# Nanobody variants against an SIS domain-containing protein

The target is an SIS domain-containing protein from Alphaproteobacteria.

Target sequence: MTSSFTTMLLTALALLDKSTPDCNILSNEADRLLPELHHWASQQPIAERIVFVGSGALTHIARESALKIMELTGGKTPVLWDSALGFRHGPKSFVTPQTHVISLISSDPYTACYDNDLANELCSQFPTITQTTIGPGPGADIRIKTDLPDHWNAVLYVLAAQVLSVHWSAALGLNVDDPFAGQGTLTRVVSGVKLYPPEDA

Starting nanobody, numbered sequentially along the chain: QWQLVESGGGLVQAGGSLRLSCTASGFTIDDAKMGWYRQTAGNEREWVAFINMEDYIKYADSVKGRFTISRDNAKNTVYLQMNSLKPEDTAVYYCAARDRLSSPQSWGQGTPVTVSS

Modelled complex:
């Protein structure tokens, strides 16, 4: 199931976006990012709660990221996702002093300013939380190094949640293999999408 | 252990200036995202500014154009130059730091700033 989201997303984007990027761009960036994500994830204690926040297309990616955490930790880590606007004005009662908030920062410079402002405001309201910002902008904690728009970068954002889920699942004593180990994560998924229908769901 | 010590707070008249300093120990500030926050009694802490490891800087709208964050890696110190101060800038100012691995922020003890009208 972990690769099914990426496969379906890439298939849908290839059908809908008249400007199809070179799949090697995403595949190469995933390969570069994966060791960084594993290192980052290994340093993250299992949070009491985790929240994924994103704007626009990234709201859907925040939801997928939260589902990855829920699925791979067997529901042992309470998780929420929200849009940036909804979270700013909505259910901050979910946030505890030991919550980890992951903010997905848009590739659009205007939206990114709003996304970053929210991330900074969260430390004002919750000074003990752990925060991570992920995005292509220079201010991000985990930087995605492509110039692609959010809908194409979506698979890279989800990769962060996937890697974190694997590390937390292992820390909880659950048996979960890293499905991306040993080879470029995006290359394997993209090959399956472009040449053949998904056969191994 | 990460430690942050703020200094430079005090009493100043509206329109005046202060420079806050935050000296770090236990880490080098060029490996950290450094920020300034402020808090008035009975209110939530308000973000003011940050500077990251690549010298990317961002300010809250309420202070943009009046405040300047900077760092001196040789002194392991981050500064907040506060100009054109207003009574509403009265607060305790806190330095904060975290690494790119997203550990919880480390906080200083705070330095009080009072801007009289």
């Amino acid at each position: 199931m972990t690769s099914s989201f990426t496969t379906m997303l890439l298939t849908a984007l290839a059908l809908l976006d008249k400007s199809t990027p070179d799949c090697n761009i995403l595949s190469n960036e995933a390969d570069r990012l994966l060791p960084e994500l594993h290192h980052w994830a290994s340093q993250q204690p299992i949070a009491e709660r985790i929240v994924f926040v994103g704007s626009g297309a990234l709201t859907h990616i925040a939801r997928e990221s939260a589902l990855k955490i829920m699925e791979l930790t067997g529901g042992k880590t309470p998780v929420l996702w929200d849009s940036a606007l909804g979270f700013r004005h909505g259910p901050k009662s979910f946030v505890t002093p030991q919550t980890h908030v992951i903010s997905l920062i848009s590739s659009d410079p205007y939206t990114a300013c709003y996304d970053n402002d929210l991330a900074n405001e969260l430390c004002s309201q919750f000074p003990t939380i752990t925060q991570t910002t992920i995005g292509p902008g220079p201010g991000a904690d985990i930087r995605i190094k492509t110039d692609l728009p959010d809908h194409w970068n979506a698979v890279l954002y989800v990769l962060a949640a996937q890697v974190l889920s694997v590390h937390w699942s292992a820390a909880l004593g659950l048996n979960v293999d890293d499905p991306f180990a040993g080879q470029g994560t995006l290359t394997r998924v993209v090959s399956g999408v472009k040449l053949y229908p998904p056969e191994d769901a | 252990q990460w430690q942050l010590v703020e200094s430079g707070g005090g009493l100043v008249q509206a329109g005046g200036s202060l420079r806050l300093s935050c000296t770090a120990s236990g880490f080098t500030i060029d490996d950290a995202k450094m920020g300034w926050y402020r808090q008035t009694a009975g209110n939530e802490r308000e973000w003011v500014a940050f500077i990251n490891m690549e010298d990317y800087i961002k300010y809250a709208d309420s202070v943009k154009g009046r405040f300047t964050i900077s760092r001196d890696n040789a002194k392991n110190t981050v500064y907040l130059q506060m100009n054109s101060l207003k009574p509403e800038d009265t607060a305790v100012y806190y330095c904060a730091a975290r690494d790119r691995l997203s550990s919880p922020q480390s906080w200083g003890q705070g330095t009080p700033v009072t801007v009289s009208s």

Every structure and outcome here is a computational prediction, and none has been measured.

## Ser102→Leu

The binder's CDR3 mutation Ser102→Leu is predicted to be tolerated but no improvement, so the starting design remains the current lead. Serine hydrogen bonds to target Thr132 and the backbone of Gln131. Leucine trades those bonds for packing against target Trp40, Thr132, Asp141 and Ile142. Elsewhere, binder Lys33 gains a salt bridge to target Asp141, while binder Phe50 and Lys58 lose their contacts with target Asn120 and Asp117, respectively. The gains and losses may cancel.

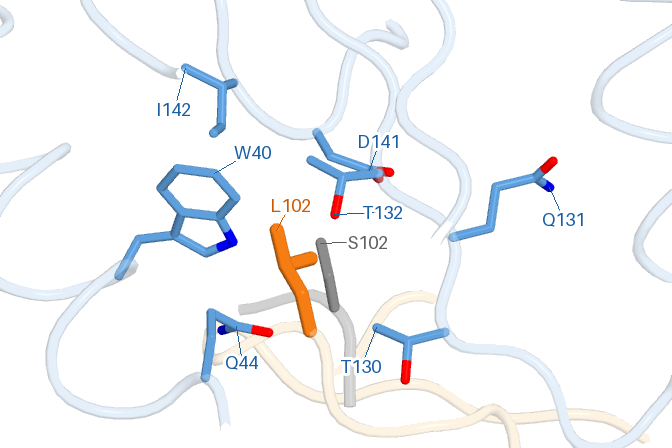
Ser102→Leu, with the old side chain in gray, the new one in orange and target residues, including Trp40, Gln131 and Thr132, in blue. These views use one predicted model apiece and draw its polar contacts as dashes; the text counts only contacts that most of the models share.

## Pro104→Tyr

With Pro104→Tyr in CDR3, predicted affinity is lower, and the candidate is set aside. The proline only grazes target Thr128, Ile129 and Thr130. A bulky aromatic ring may be hard to accommodate here, but the variant cannot be placed reliably on the target, so the cause stays open.

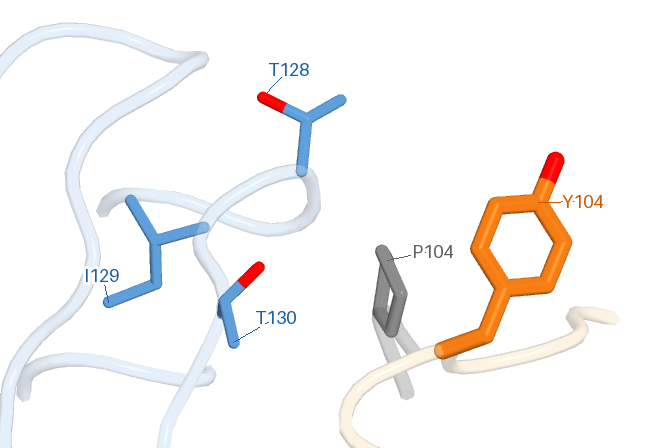
Pro104→Tyr beside target Thr128, Ile129 and Thr130.

## Asn52→Ser

Asn52→Ser, in CDR2, is predicted to be severely damaging and is dropped. The asparagine hydrogen bonds to the backbone of target Pro138, in a loop. Serine is also polar but shorter, and may fail to reach that partner. No trustworthy bound structure emerges to confirm this.

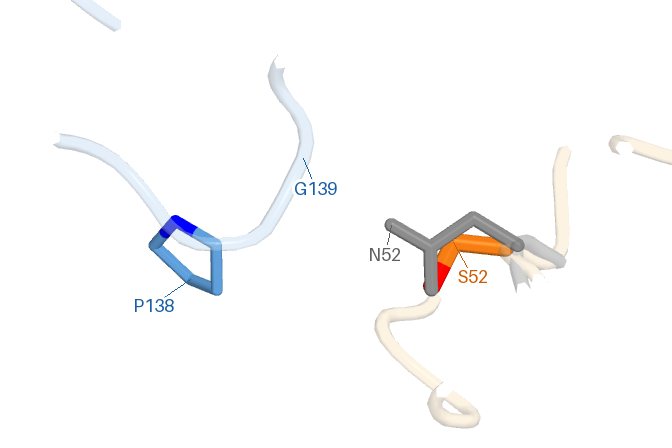
Asn52→Ser laid onto the earlier design's pose, near target Pro138 and Gly139.

## Asn52→Ile

The Asn52→Ile candidate is expected to be a weaker binder than the current lead, which keeps its asparagine. The variant's placement is again uncertain. Isoleucine is close to asparagine in size, but its side chain cannot hydrogen bond to target Pro138. Together, the two substitutions suggest that this position needs both polarity and reach.

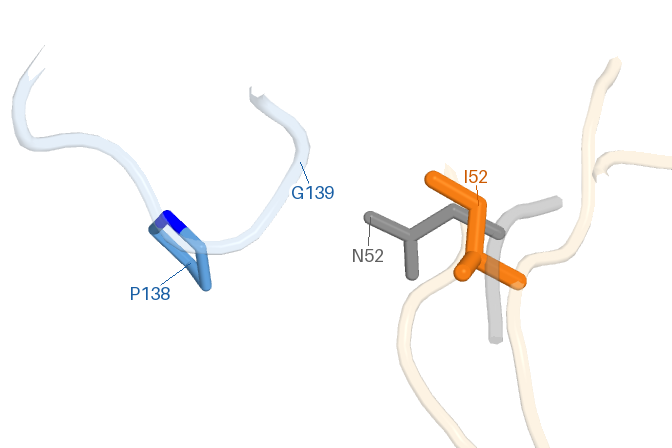
Asn52→Ile with target Pro138 and Gly139.

## Lys58→Glu

The modelled interaction gets stronger with Lys58→Glu in CDR2, and this candidate becomes the current lead. Lysine forms a salt bridge with target Asp117, whereas glutamate only brushes target Asn116 and Asn120. These contacts do not explain the gain. In general, a salt bridge can be worth less than it appears, because both charges give up water to form it.

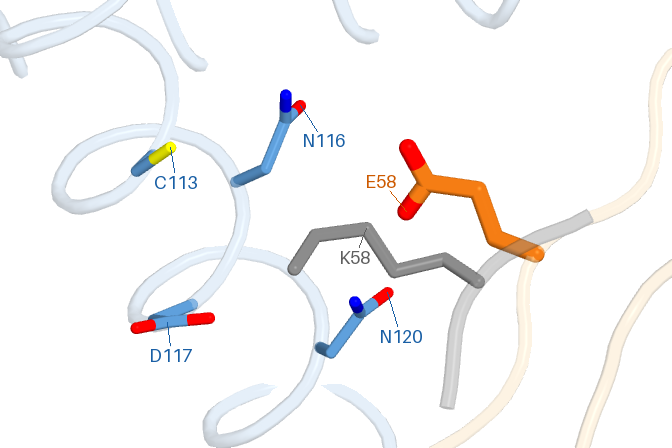
Lys58→Glu near target Asn116, Asp117 and Asn120.

## Lys33→Arg

Lys33→Arg, in CDR1, leaves predicted affinity about the same, and the current lead stands. Lysine makes only slight contact with target Asp141, while the longer arginine hydrogen bonds to Asn120 on a target helix. Binder Arg100 also picks up a salt bridge with target Glu36. The new polar contacts may do little more than replace interactions with water.

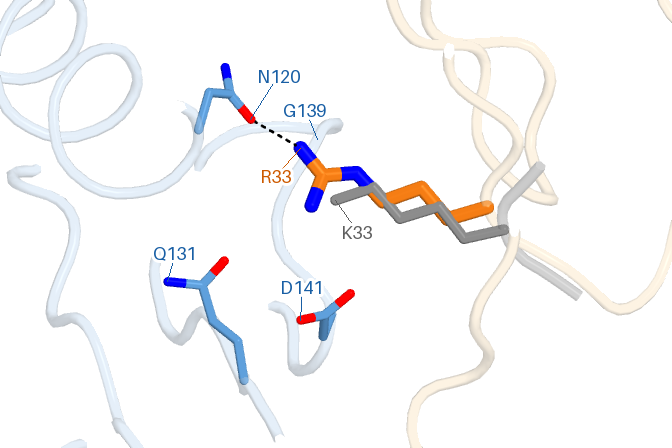
Lys33→Arg among target Asn120, Gln131, Gly139 and Asp141.

## Lys33→Arg, Arg100→Ile and Ser103→Gly

Combining Lys33→Arg with the CDR3 mutations Arg100→Ile and Ser103→Gly is predicted to be advantageous, and all three join Glu58 in the current lead. Arg33 again bonds to target Asn120. Like the arginine it replaces, Ile100 rests against target Asp141, but it also packs against target Trp40 and uses its backbone to hydrogen bond to Trp40 and Gln44. Position 103 stays in light contact with target Thr130.

Nearby, binder Arg98 gains a hydrogen bond to target Gln131 and binder Pro104 settles against target Ile129, while binder Leu101 loses its backbone bond to target Gln44. A nonpolar side chain beside the tryptophan and a flexible glycine may help reseat the loop. The arginine made little difference alone, and the other mutations' contributions cannot be separated.

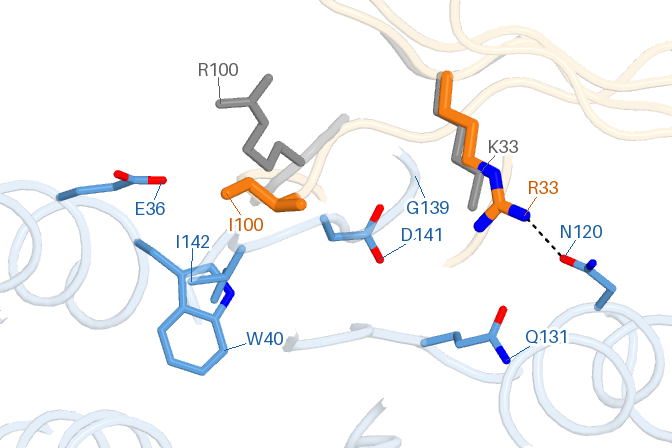
Arg100→Ile and Lys33→Arg with target residues including Trp40, Asn120 and Asp141.

## Pro104→Lys

Predicted affinity is higher with Pro104→Lys, which is carried forward. In the current lead, proline lies against target Thr128 and Ile129, whereas lysine merely skims Thr130. The rest of CDR3 adjusts: Gly103 makes a backbone-to-backbone hydrogen bond with Gln131 on a target strand, and Leu101 recovers its bond to target Gln44. In exchange, binder Arg98 loses its bond to target Gln131, and binder Ile100 loses its packing with target Trp40 and its bond to Gln44.

Removing proline's ring may free the backbone to meet the strand. That cannot be the whole explanation, since tyrosine also removed the ring and fared worse. The replacement side chain, or the mutations adopted since, presumably matters too.

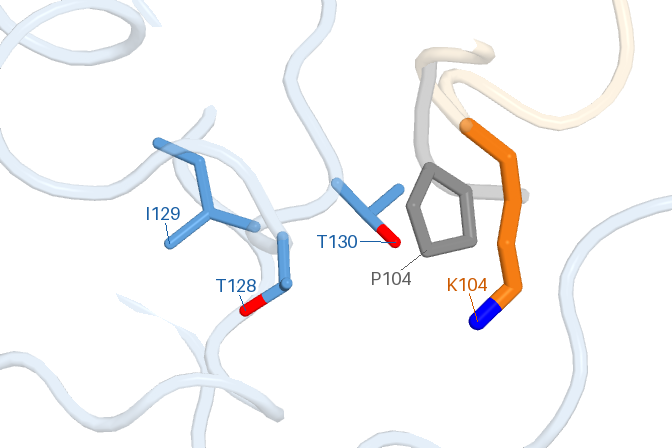
Pro104→Lys alongside target Thr128, Ile129 and Thr130.

## Phe50→Tyr, Glu58→Tyr and Arg98→Leu

A candidate carrying Phe50→Tyr, Glu58→Tyr and Arg98→Leu is expected to be a much weaker binder and is rejected. In CDR2, Phe50 has only marginal contact with target Asn120 and Gly139, and Glu58 has no steady partner. Arg98, in CDR3, forms a salt bridge with target Asp141 that leucine cannot make. Its loss is a plausible cause, but the mutations come together and yield no dependable model of the complex.

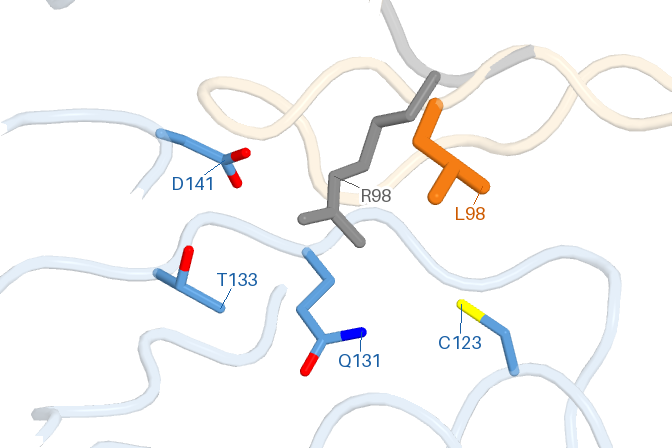
Arg98→Leu laid onto the earlier design's pose, with target Cys123, Gln131, Thr133 and Asp141.

## Phe50→Tyr, Tyr56→Phe and Gly103→Gln

With Phe50→Tyr, Tyr56→Phe and Gly103→Gln, the modelled interaction gets far weaker, so none is kept. Position 50 stays at the fringe, and the ring at 56 still lies against target Pro138 and Gly139. Gln103 retains the backbone bond to target Gln131 and adds packing against Gln131, Thr132 and Asp141. No lost contact accounts for the drop. A polar side chain may be costly where glycine sat, but the CDR2 changes could also be responsible.

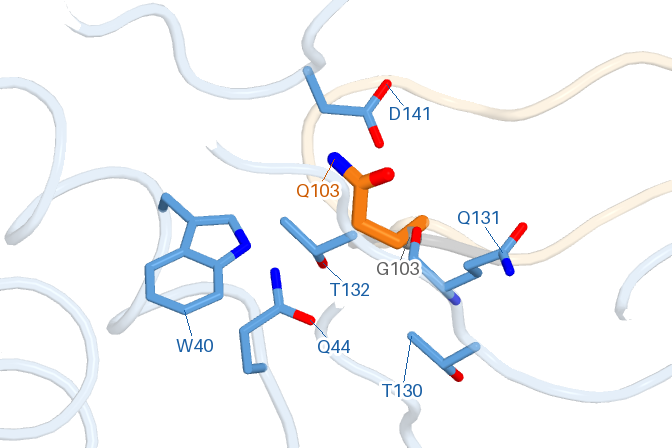
Gly103→Gln with target residues including Gln131, Thr132 and Asp141.

## Arg33→Leu, Glu58→Ala and Leu101→Pro

Together, Arg33→Leu, Glu58→Ala and Leu101→Pro are predicted to be highly damaging, and the current lead is unchanged. The bound arrangement is too uncertain to read, leaving the old contacts as the only guide. Leucine at 33 cannot reproduce arginine's hydrogen bond to target Asn120. Leu101 leans on target His39 and Gln43 and bonds through its backbone to Gln44, an arrangement that proline, rigid and lacking a backbone NH, could disrupt. Glu58 has no lasting contact to lose.

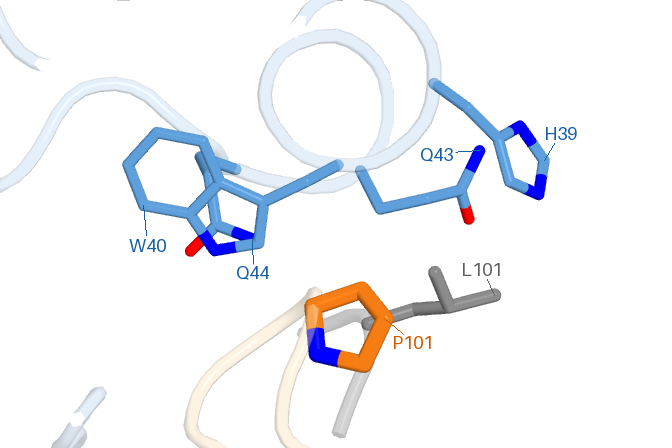
Leu101→Pro laid onto the earlier design's pose, beside target His39, Trp40, Gln43 and Gln44.

## Phe50→Met

Phe50→Met is predicted to be tolerated, without benefit, and is not adopted. Phenylalanine hardly reaches target Asn120 and Gly139, and methionine makes no consistent contact. The ring seems to contribute little that another hydrophobic side chain cannot.

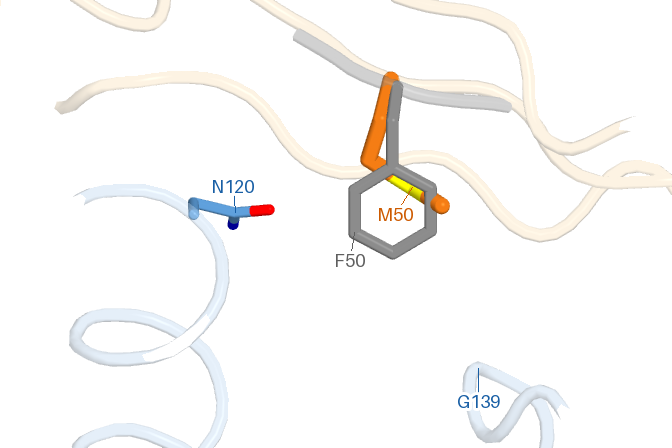
Phe50→Met near target Asn120 and Gly139.

## Asn52→Lys, Glu58→Asp and Ile100→Arg

Predicted affinity is lower for Asn52→Lys, Glu58→Asp and Ile100→Arg, so the set is discarded. Lys52 keeps the bond to the backbone of target Pro138, adds another to that of Ala140 and lies against Gly139. Asp58, like glutamate, has no steady partner. Where isoleucine packed against target Asp141, Arg100 only grazes it and Trp40. Looser packing or added positive charge may outweigh the gains, which include binder Arg98 packing against target Gln131, but no mutation can be singled out.

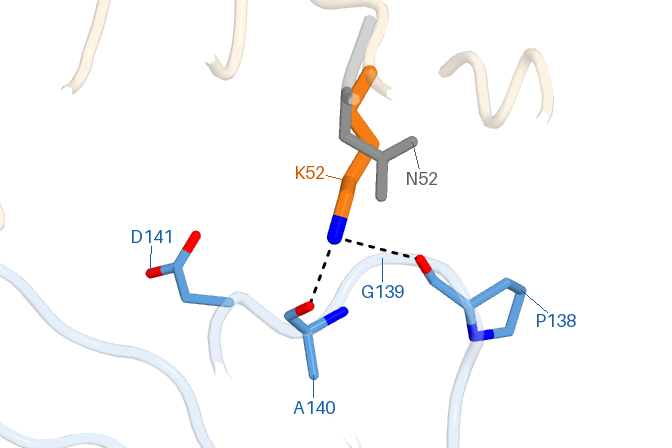
Asn52→Lys with target Pro138, Gly139, Ala140 and Asp141.

## Leu101→Ile

The modelled interaction is essentially unchanged by Leu101→Ile, and leucine stays. Isoleucine preserves both the packing against His39 and Gln43 on the target helix and the backbone bond to target Gln44. This surface appears to accept either branching pattern.

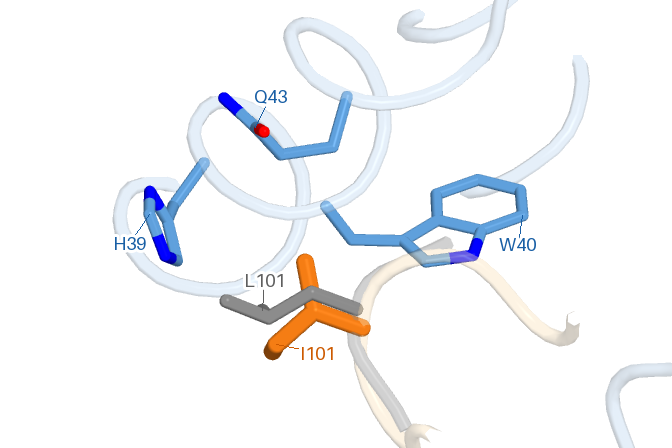
Leu101→Ile beside target His39, Trp40 and Gln43.

## Leu101→Met, Ser102→Asp and Gly103→Phe

Changing consecutive CDR3 residues with Leu101→Met, Ser102→Asp and Gly103→Phe is expected to give a far weaker binder, and the candidate is dropped. Met101 leaves target His39, Gln43 and Gln44 for Glu36, Trp40 and Ile142. Asp102 hydrogen bonds to target His39, where serine had only faint contacts. Phe103 packs against target Gln43, Pro45 and Thr130 but lacks glycine's backbone bond to Gln131.

Although binder Ile100 gains contacts with target Gln44 and Thr132, the framework suffers: Tyr37 and Arg45 lose contacts with target Ser124, and Trp107 loses its hydrogen bond to target Pro127. The rearranged loop may pull the body of the nanobody out of position.

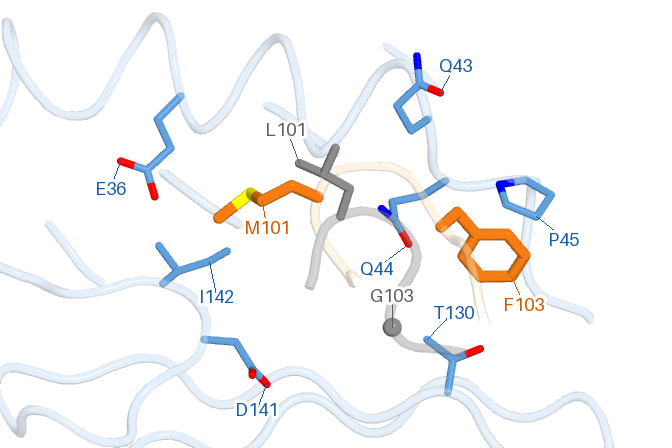
Leu101→Met and Gly103→Phe with target residues including Glu36, Gln43, Pro45, Thr130 and Ile142.

## Glu54→Gln, Ser102→Thr and Gln105→Met

Predicted affinity holds roughly level with Glu54→Gln, Ser102→Thr and Gln105→Met, and none is retained. Neutralizing Glu54 in CDR2 removes its salt bridge to target Arg143, and position 102 remains peripheral. Met105 turns a glancing contact with target Cys123 into packing, and binder Arg98 comes to rest against target Gln131. Either these changes offset one another or each matters little.

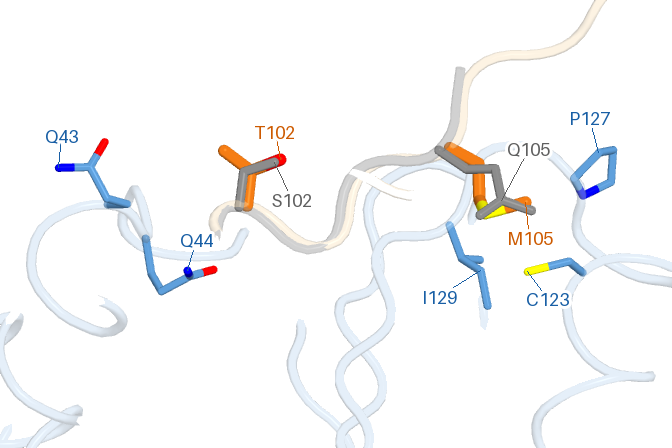
Ser102→Thr and Gln105→Met with target Gln43, Gln44, Cys123, Pro127 and Ile129.

## Ile100→His

Ile100→His is predicted to be neutral, so the current lead keeps isoleucine. Both side chains sit against target Asp141, which suggests that this position does not strictly need an aliphatic residue.

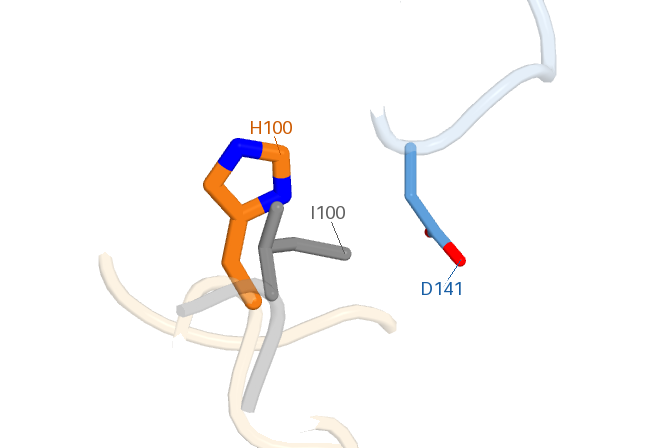
Ile100→His next to target Asp141.

## Glu54→Asp

The Glu54→Asp candidate is expected to bind about as well as the current lead and does not replace it. Aspartate keeps the charge but is shorter, and the salt bridge to target Arg143 disappears. As with glutamine here, the loss carries no clear penalty, so this bridge appears dispensable.

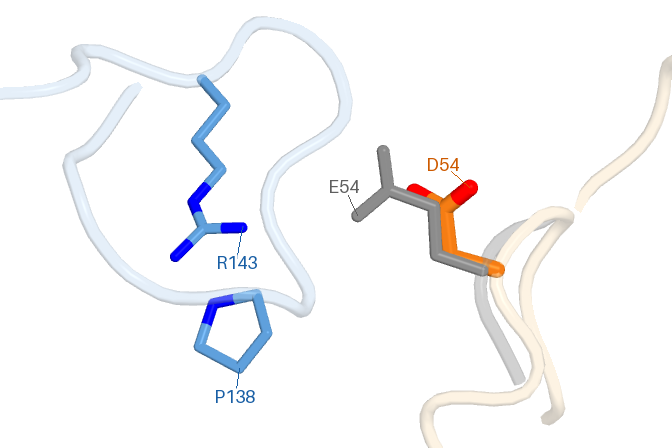
Glu54→Asp near target Pro138 and Arg143.

## The final design and what the target wants

The best design overall carries Lys33→Arg, Lys58→Glu, Arg100→Ile, Ser103→Gly and Pro104→Lys. It is expected to be a much stronger binder than the starting nanobody, and its interface is modelled with confidence.

Final sequence: QWQLVESGGGLVQAGGSLRLSCTASGFTIDDARMGWYRQTAGNEREWVAFINMEDYIEYADSVKGRFTISRDNAKNTVYLQMNSLKPEDTAVYYCAARDILSGKQSWGQGTPVTVSS

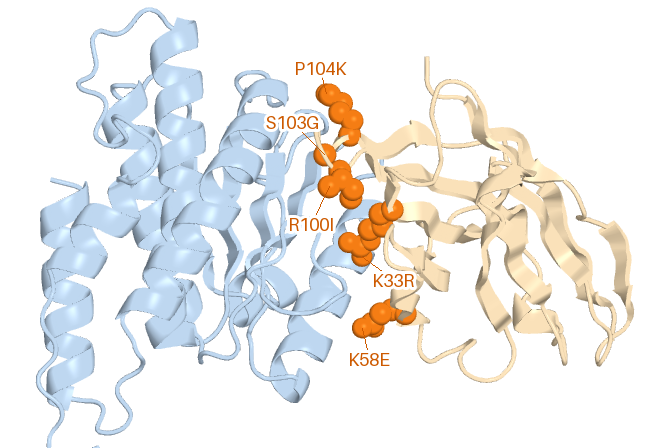
The final complex, with the target in pale blue, the binder in pale orange and the side chains that differ from the start as orange spheres.

The predictions favor a binder that uses its framework as well as its loops. Binder Tyr37, Glu44, Arg45 and Trp47 cover the target helix from Asn120 to Gln125, and binder Trp107 meets target Pro127, although none of these positions is varied here. In CDR2, Asn52 supplies a polar group that reaches the backbone of target Pro138, beside an aromatic ring at 56. Glutamate is preferred to lysine at 58, for reasons the contacts do not show. Binder Arg33 bonds to target Asn120 but adds little alone.

In CDR3, the favored pattern is arginine at 98 paired with target Asp141, isoleucine or histidine at 100, and leucine or isoleucine at 101 against target His39 and Gln43. With glycine at 103 and lysine at 104, the loop's backbone pairs with target Gln131.

The predictions argue against serine or isoleucine at binder position 52, and against tyrosine at 104 in the starting loop. On the less direct evidence of combined mutations, they also discourage removing Arg98 or placing tyrosine at 50, proline at 101 or a large side chain at 103. Extra contacts alone do not reliably raise predicted affinity, so a new one is best judged by what it does to the rest of the interface.